A protein surface that mixes exposed hydrophobic rings with carboxylates poses two problems at once: a partner must cover the rings, yet avoid stripping water from the charges without compensation. The target here, a TlpA family protein disulfide reductase from Saprospirales, offers such a surface to a nanobody. All structures and binding effects described are inferred by computation, not observed.

Target sequence: MLYRLILSCFLVCFFLNADAKATSCTITVDSIPTFHHFDDMEFAFSLDNDTTYVINFWATWCKPCVEELPFFEKAYRAFENQPVKFIMVSLDFKKQIQSKLIPFLEKRPDMPETWVLLDQDGNSWIPKVDEVWDGAIPVTLFYKGDKRVFVGESFDDYEQLQSIIQSFF

Starting nanobody, numbered sequentially like the target: QVQLVESGGGLVQAGGSLRLSCAASGSTISSYLIGWYRQAPGKQRDFLAVIIRSGQTIYADSVKGRFTISRDNAKNTAYLQMNSLKVEDTAVYYCAAHEPGNSPEVYWGQGTQVTVSS

Initially, the binder's Phe47 and Val50 rest on target Phe43, and its Ile52, Gln56 and Ile58 cover the stretch from target Pro33 to Phe35. Binder Arg53, Asp61 and Lys64 form salt bridges with target Asp40, Lys85 and Glu113, respectively. Each round makes swaps in the baseline, the best binder so far.

Round 1 brings Ile34Met/Gln56Leu, which I'd call a predicted winner for binding. Binder position 34, in CDR1, has no steady contact either way. In CDR2, Gln56 lies against target Pro33 and Thr34, hydrogen-bonding to the latter's backbone, whereas leucine settles on Pro33 and Phe35. Binder Tyr37 and His98 also reach target Leu47 and Phe43. Covering the rings may be worth more than the hydrogen bond, though this pairing cannot prove it. Both swaps enter the baseline.

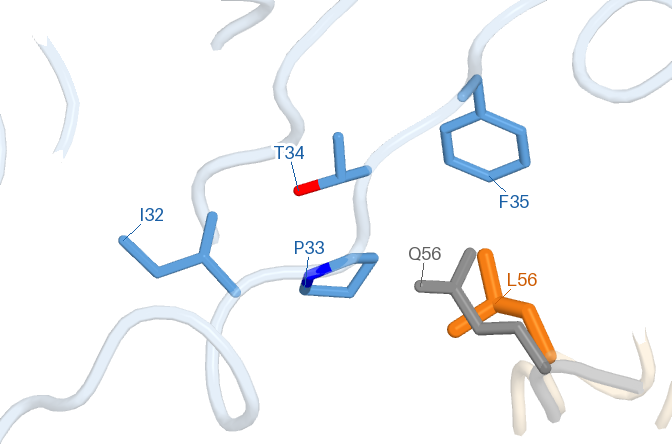
Binder Gln56Leu beside target Pro33, Thr34 and Phe35, with the old side chain gray, the new one orange and target residues blue. Only one of the repeated predictions is pictured each time, with dashes for its possible hydrogen bonds; the discussion ignores those that don't recur across predictions.

In round 2, Ile58Met is predicted to bind far more loosely than the baseline. This CDR2 isoleucine touches four target rings: Pro33, Phe35, Phe43 and Trp115. With methionine, no reliable binding arrangement emerges. Both are hydrophobic, so the compact, branched shape probably matters.

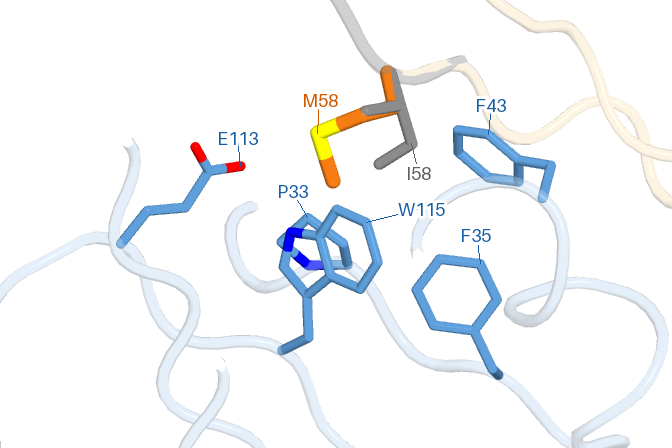
Ile58Met laid onto the baseline pose, among target Pro33, Phe35, Phe43 and Trp115.

Round 3 tries Val50Phe, and the modelled interface is likely far worse. Binder Val50, in CDR2, sits against target Phe43, and the variant finds no convincing pose. A ring may simply be too large for the space.

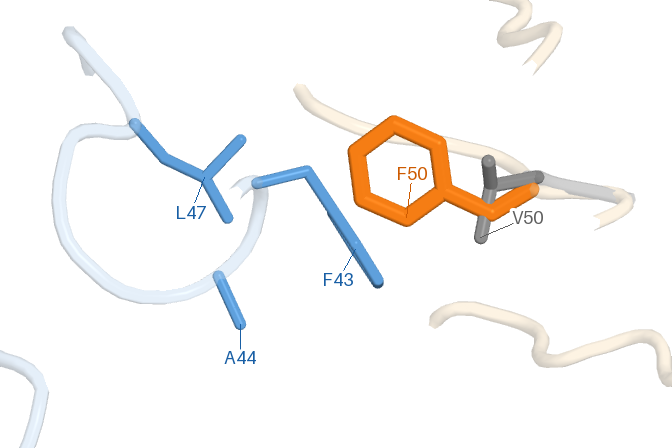
Val50Phe laid onto the baseline pose, near target Phe43, Ala44 and Leu47.

The Pro104Arg variant of round 4 gains predicted affinity and becomes the baseline. The CDR3 proline grazes target Glu42, while arginine has no steady partner. Elsewhere, binder Ser103 meets Glu42 and binder Asp46 hydrogen-bonds to target Asn49, but binder His98 leaves Phe43. A freer loop or distant attraction to the acidic surface could help; direct contacts do not explain the gain.

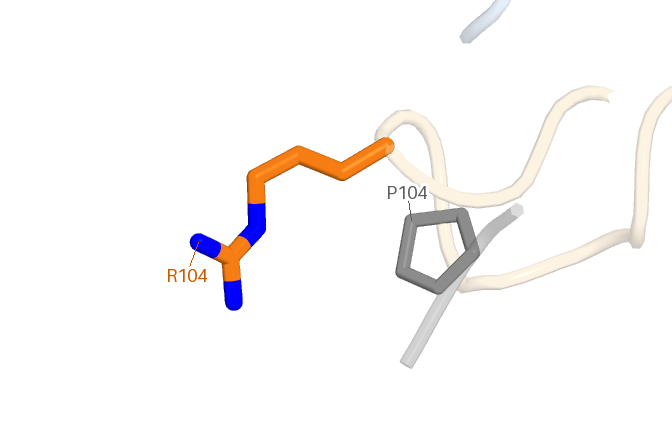
Pro104Arg, with the old binder laid onto the new pose and no target residue near enough to draw.

Round 5 combines Leu56Ser/Gly101Lys/Ser103Pro, which I'd expect to lose heavily. Serine abandons target Pro33 and Phe35 and only brushes Thr34. In CDR3, Gly101 skims target Asp39, Glu42 and Lys128, while lysine merely grazes Asp39, forming no salt bridge. Proline stays on Glu42, and binder Asp46 loses its hydrogen bond. Uncovering the rings is one plausible cause among several.

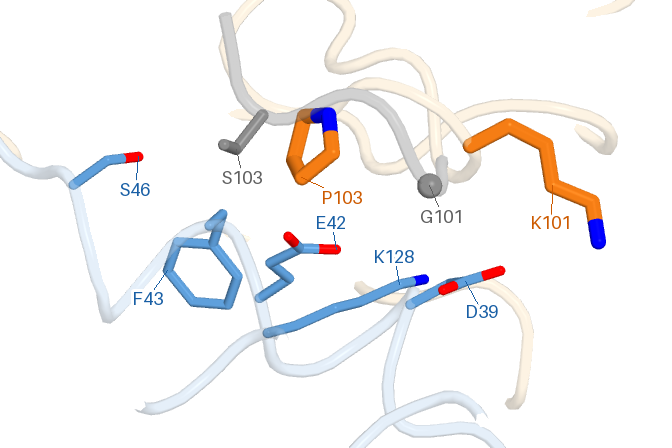
Ser103Pro and Gly101Lys near target Asp39, Glu42, Phe43, Ser46 and Lys128.

In round 6, Thr28Ser/Ser54Asp/Ser103Ala produces tighter predicted binding, and all three swaps are kept. Binder position 28, in CDR1, stays clear of the target, and Asp54 in CDR2 gains only a glancing contact with target His36. Alanine rests on target Glu42 as serine does, while the bond from binder Asp46 disappears. These contacts neither explain the improvement nor single out a swap.

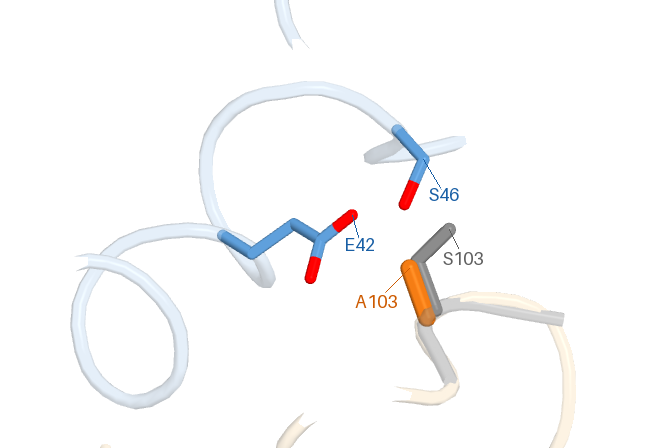
Ser103Ala beside target Glu42 and Ser46.

Round 7 introduces Leu33Phe/Leu56Arg, and the computed interface is likely much poorer. The CDR1 leucine spans target Asp40 and Phe43, and binder Leu56 covers Pro33 and Phe35. The variant has no dependable pose, perhaps from added bulk at the first position or a charge facing rings at the second.

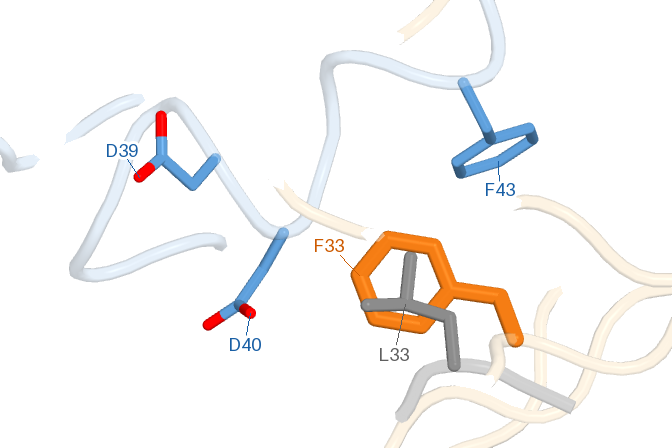
Leu33Phe near target Asp39, Asp40 and Phe43.

Round 8 revisits Val50Phe on the newer baseline, and the variant loses much of its predicted affinity. This time the ring does contact target Phe43, but the binder's framework residues Tyr37 and Phe47 both come away from target Leu47. The larger side chain seems to prop the surfaces apart.

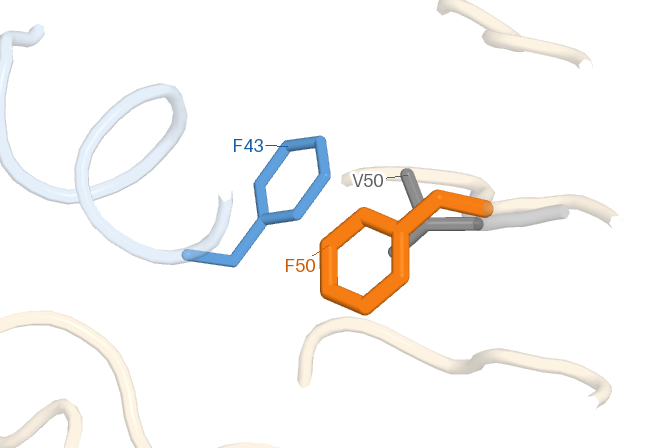
Val50Phe beside target Phe43.

Round 9 tests Ile58Asn/Gly101Ala/Ala103Pro, which I'd call a predicted loser by a wide margin. No trustworthy pose remains. Asparagine puts a polar amide where isoleucine meets four target rings, a likely penalty, although the other swaps may also restrict CDR3 near target Asp39 and Glu42.

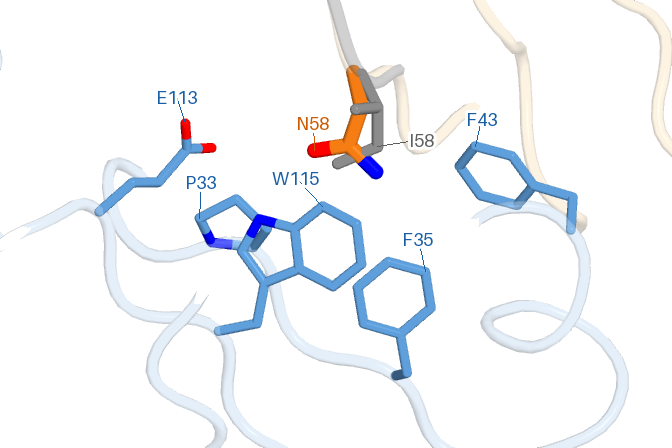
Ile58Asn laid onto the baseline pose, among target Pro33, Phe35, Phe43 and Trp115.

In round 10, Leu33Arg/Leu56Phe/Ile58Met yields far looser modelled binding. The pose shifts: binder Phe56 takes over the four target rings, and Met58 moves to target Phe43, Leu47, Lys85 and Trp115. Binder Arg33 keeps Phe43 but loses Asp40, despite their opposite charges. Binder Ile52 gains Phe43, while its framework neighbours Tyr37, Gln44 and Phe47 each lose a partner. Rich local packing apparently cannot repay the disturbed fit.

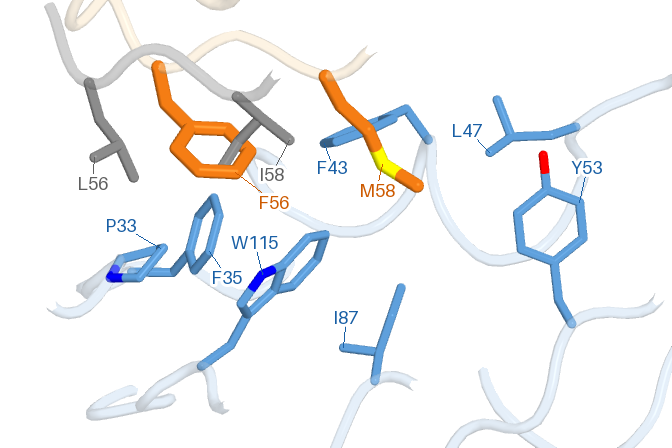
Ile58Met and Leu56Phe near target Pro33, Phe35, Phe43, Leu47 and Trp115.

Round 11 makes Leu33Asn/Leu56Gln/Glu99Ser, and the predicted interface is likely worse. Asparagine hydrogen-bonds to target Asp40 and glutamine to the backbone of target Thr34, replacing the leucines' packing. Binder position 99, in CDR3, has no steady contact before or after. Water already offers such bonds, so they may add little, even with binder Lys64 moving away from the like charge of target Lys85.

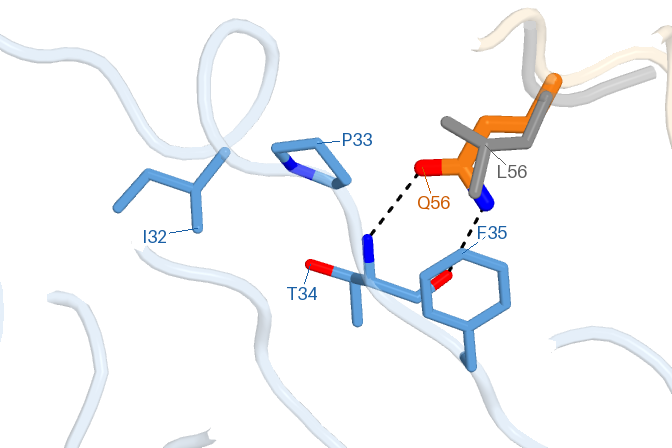
Leu56Gln beside target Pro33, Thr34 and Phe35.

The Gly101His variant of round 12 suffers a large drop in predicted affinity. Histidine forms a hydrogen bond with target Asp39, where glycine makes only light contact. The new bond cannot account for a loss; the loop may need glycine's small size or backbone freedom, which would also fit the lysine and alanine variants.

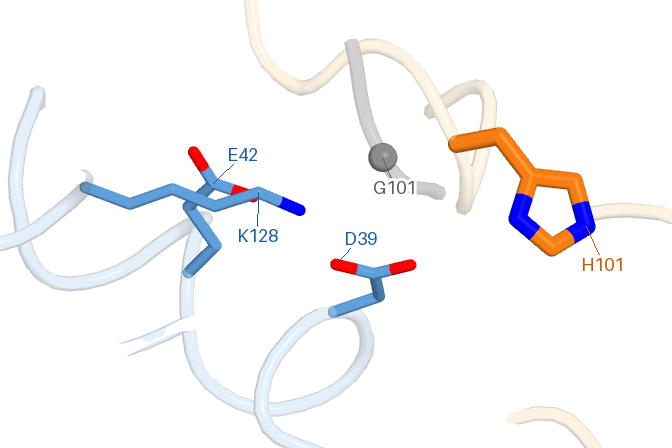
Gly101His near target Asp39, Glu42 and Lys128.

Round 13 makes Leu56Gln alone, and I'd expect it to lose to the baseline. Glutamine regains the backbone bond to target Thr34 but gives up packing on Pro33 and Phe35. This reversal isolates leucine's advantage, supporting the inference from round 1, and could by itself explain round 11.

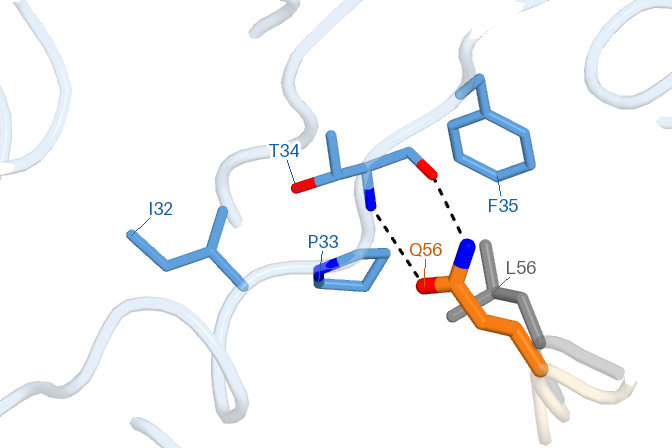
Leu56Gln near target Ile32, Pro33, Thr34 and Phe35.

In round 14, Leu33Ile/Leu56Phe/Ala103Ser gives much weaker computed binding. Isoleucine retains only target Asp40, phenylalanine turns from target Phe35 toward Ile32 and Pro33, and serine lets go of target Glu42. Binder Pro100 picks up Asp39, but binder Ile52 loses Asp40. A larger hydrophobe may fit position 56 less well, though the three effects are entangled.

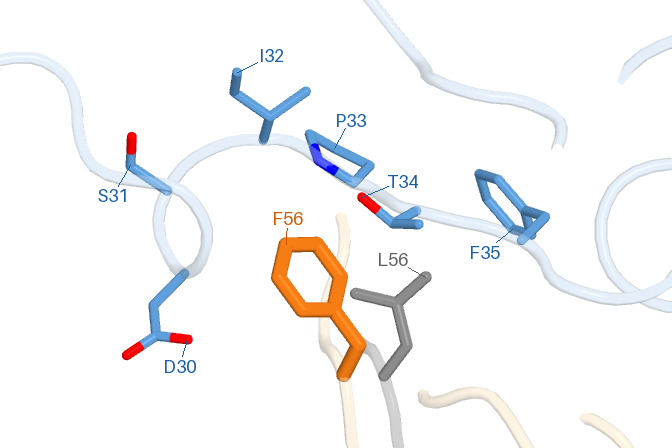
Leu56Phe along the target stretch from Asp30 to Phe35.

Round 15 tries Leu33Val, with a modelled interface likely about equal to the baseline's, so leucine stays. Valine keeps target Asp40 but no longer reaches Phe43, and binder Lys64 moves away from target Lys85. The contact between binder position 33 and Phe43 therefore looks dispensable.

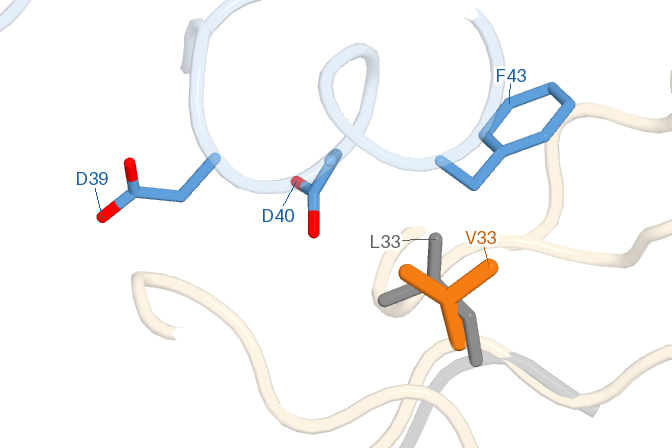
Leu33Val near target Asp39, Asp40 and Phe43.

The Leu56Lys/Ala103Val variant of round 16 loses predicted affinity sharply. Lysine leaves target Pro33 and Phe35 and just skirts Thr34, while valine keeps Glu42 and adds target Ser46. Losing the hydrophobic cover is the likelier cause, but valine is not tested separately.

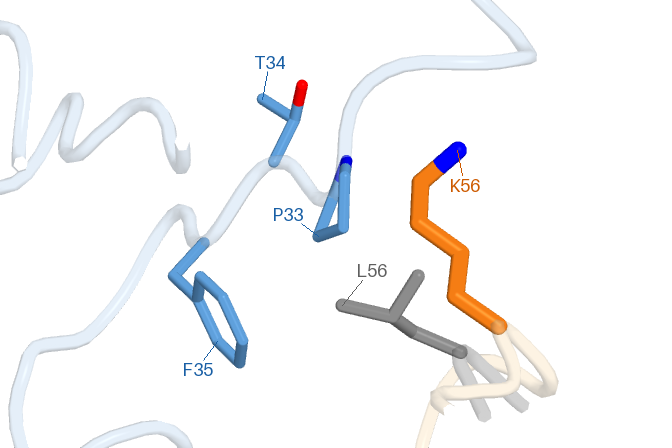
Leu56Lys beside target Pro33, Thr34 and Phe35.

The best design overall comes from round 6 and carries Thr28Ser/Ile34Met/Ser54Asp/Gln56Leu/Ser103Ala/Pro104Arg. Its interface is modelled with confidence, and it is predicted to bind far better than the start.

Final nanobody: QVQLVESGGGLVQAGGSLRLSCAASGSSISSYLMGWYRQAPGKQRDFLAVIIRDGLTIYADSVKGRFTISRDNAKNTAYLQMNSLKVEDTAVYYCAAHEPGNAREVYWGQGTQVTVSS

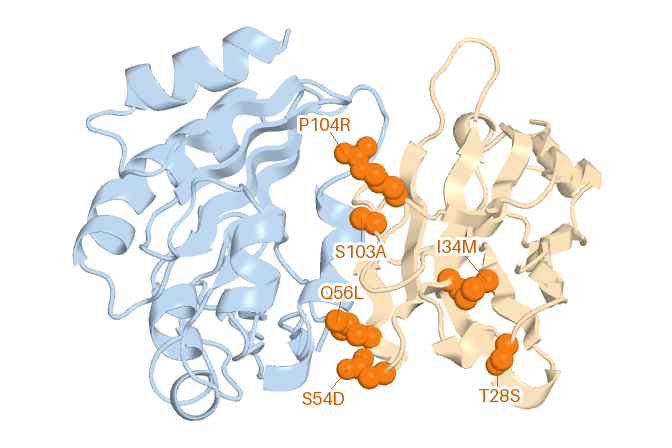
The final complex, with the target pale blue, the binder pale orange and side chains that differ from the start as orange spheres.

For this target, the predictions favor closely fitted aliphatic side chains over Pro33, Phe35, Phe43 and Trp115: valine at binder position 50, leucine at 56 and isoleucine at 58. Binder position 33 accepts leucine or valine. In CDR3 they favor glycine at 101 and arginine over proline at 104, while alanine at 103 is supported only in combination. The best design also retains framework packing by Tyr37, Gln44 and Phe47, Ile52 against target Phe35, and the salt bridges from Arg53, Asp61 and Lys64, none tested by a swap. The predictions argue against a ring at 50, methionine at 58, and trading hydrophobic cover at 56 for a polar or charged group, even when it brings a hydrogen bond.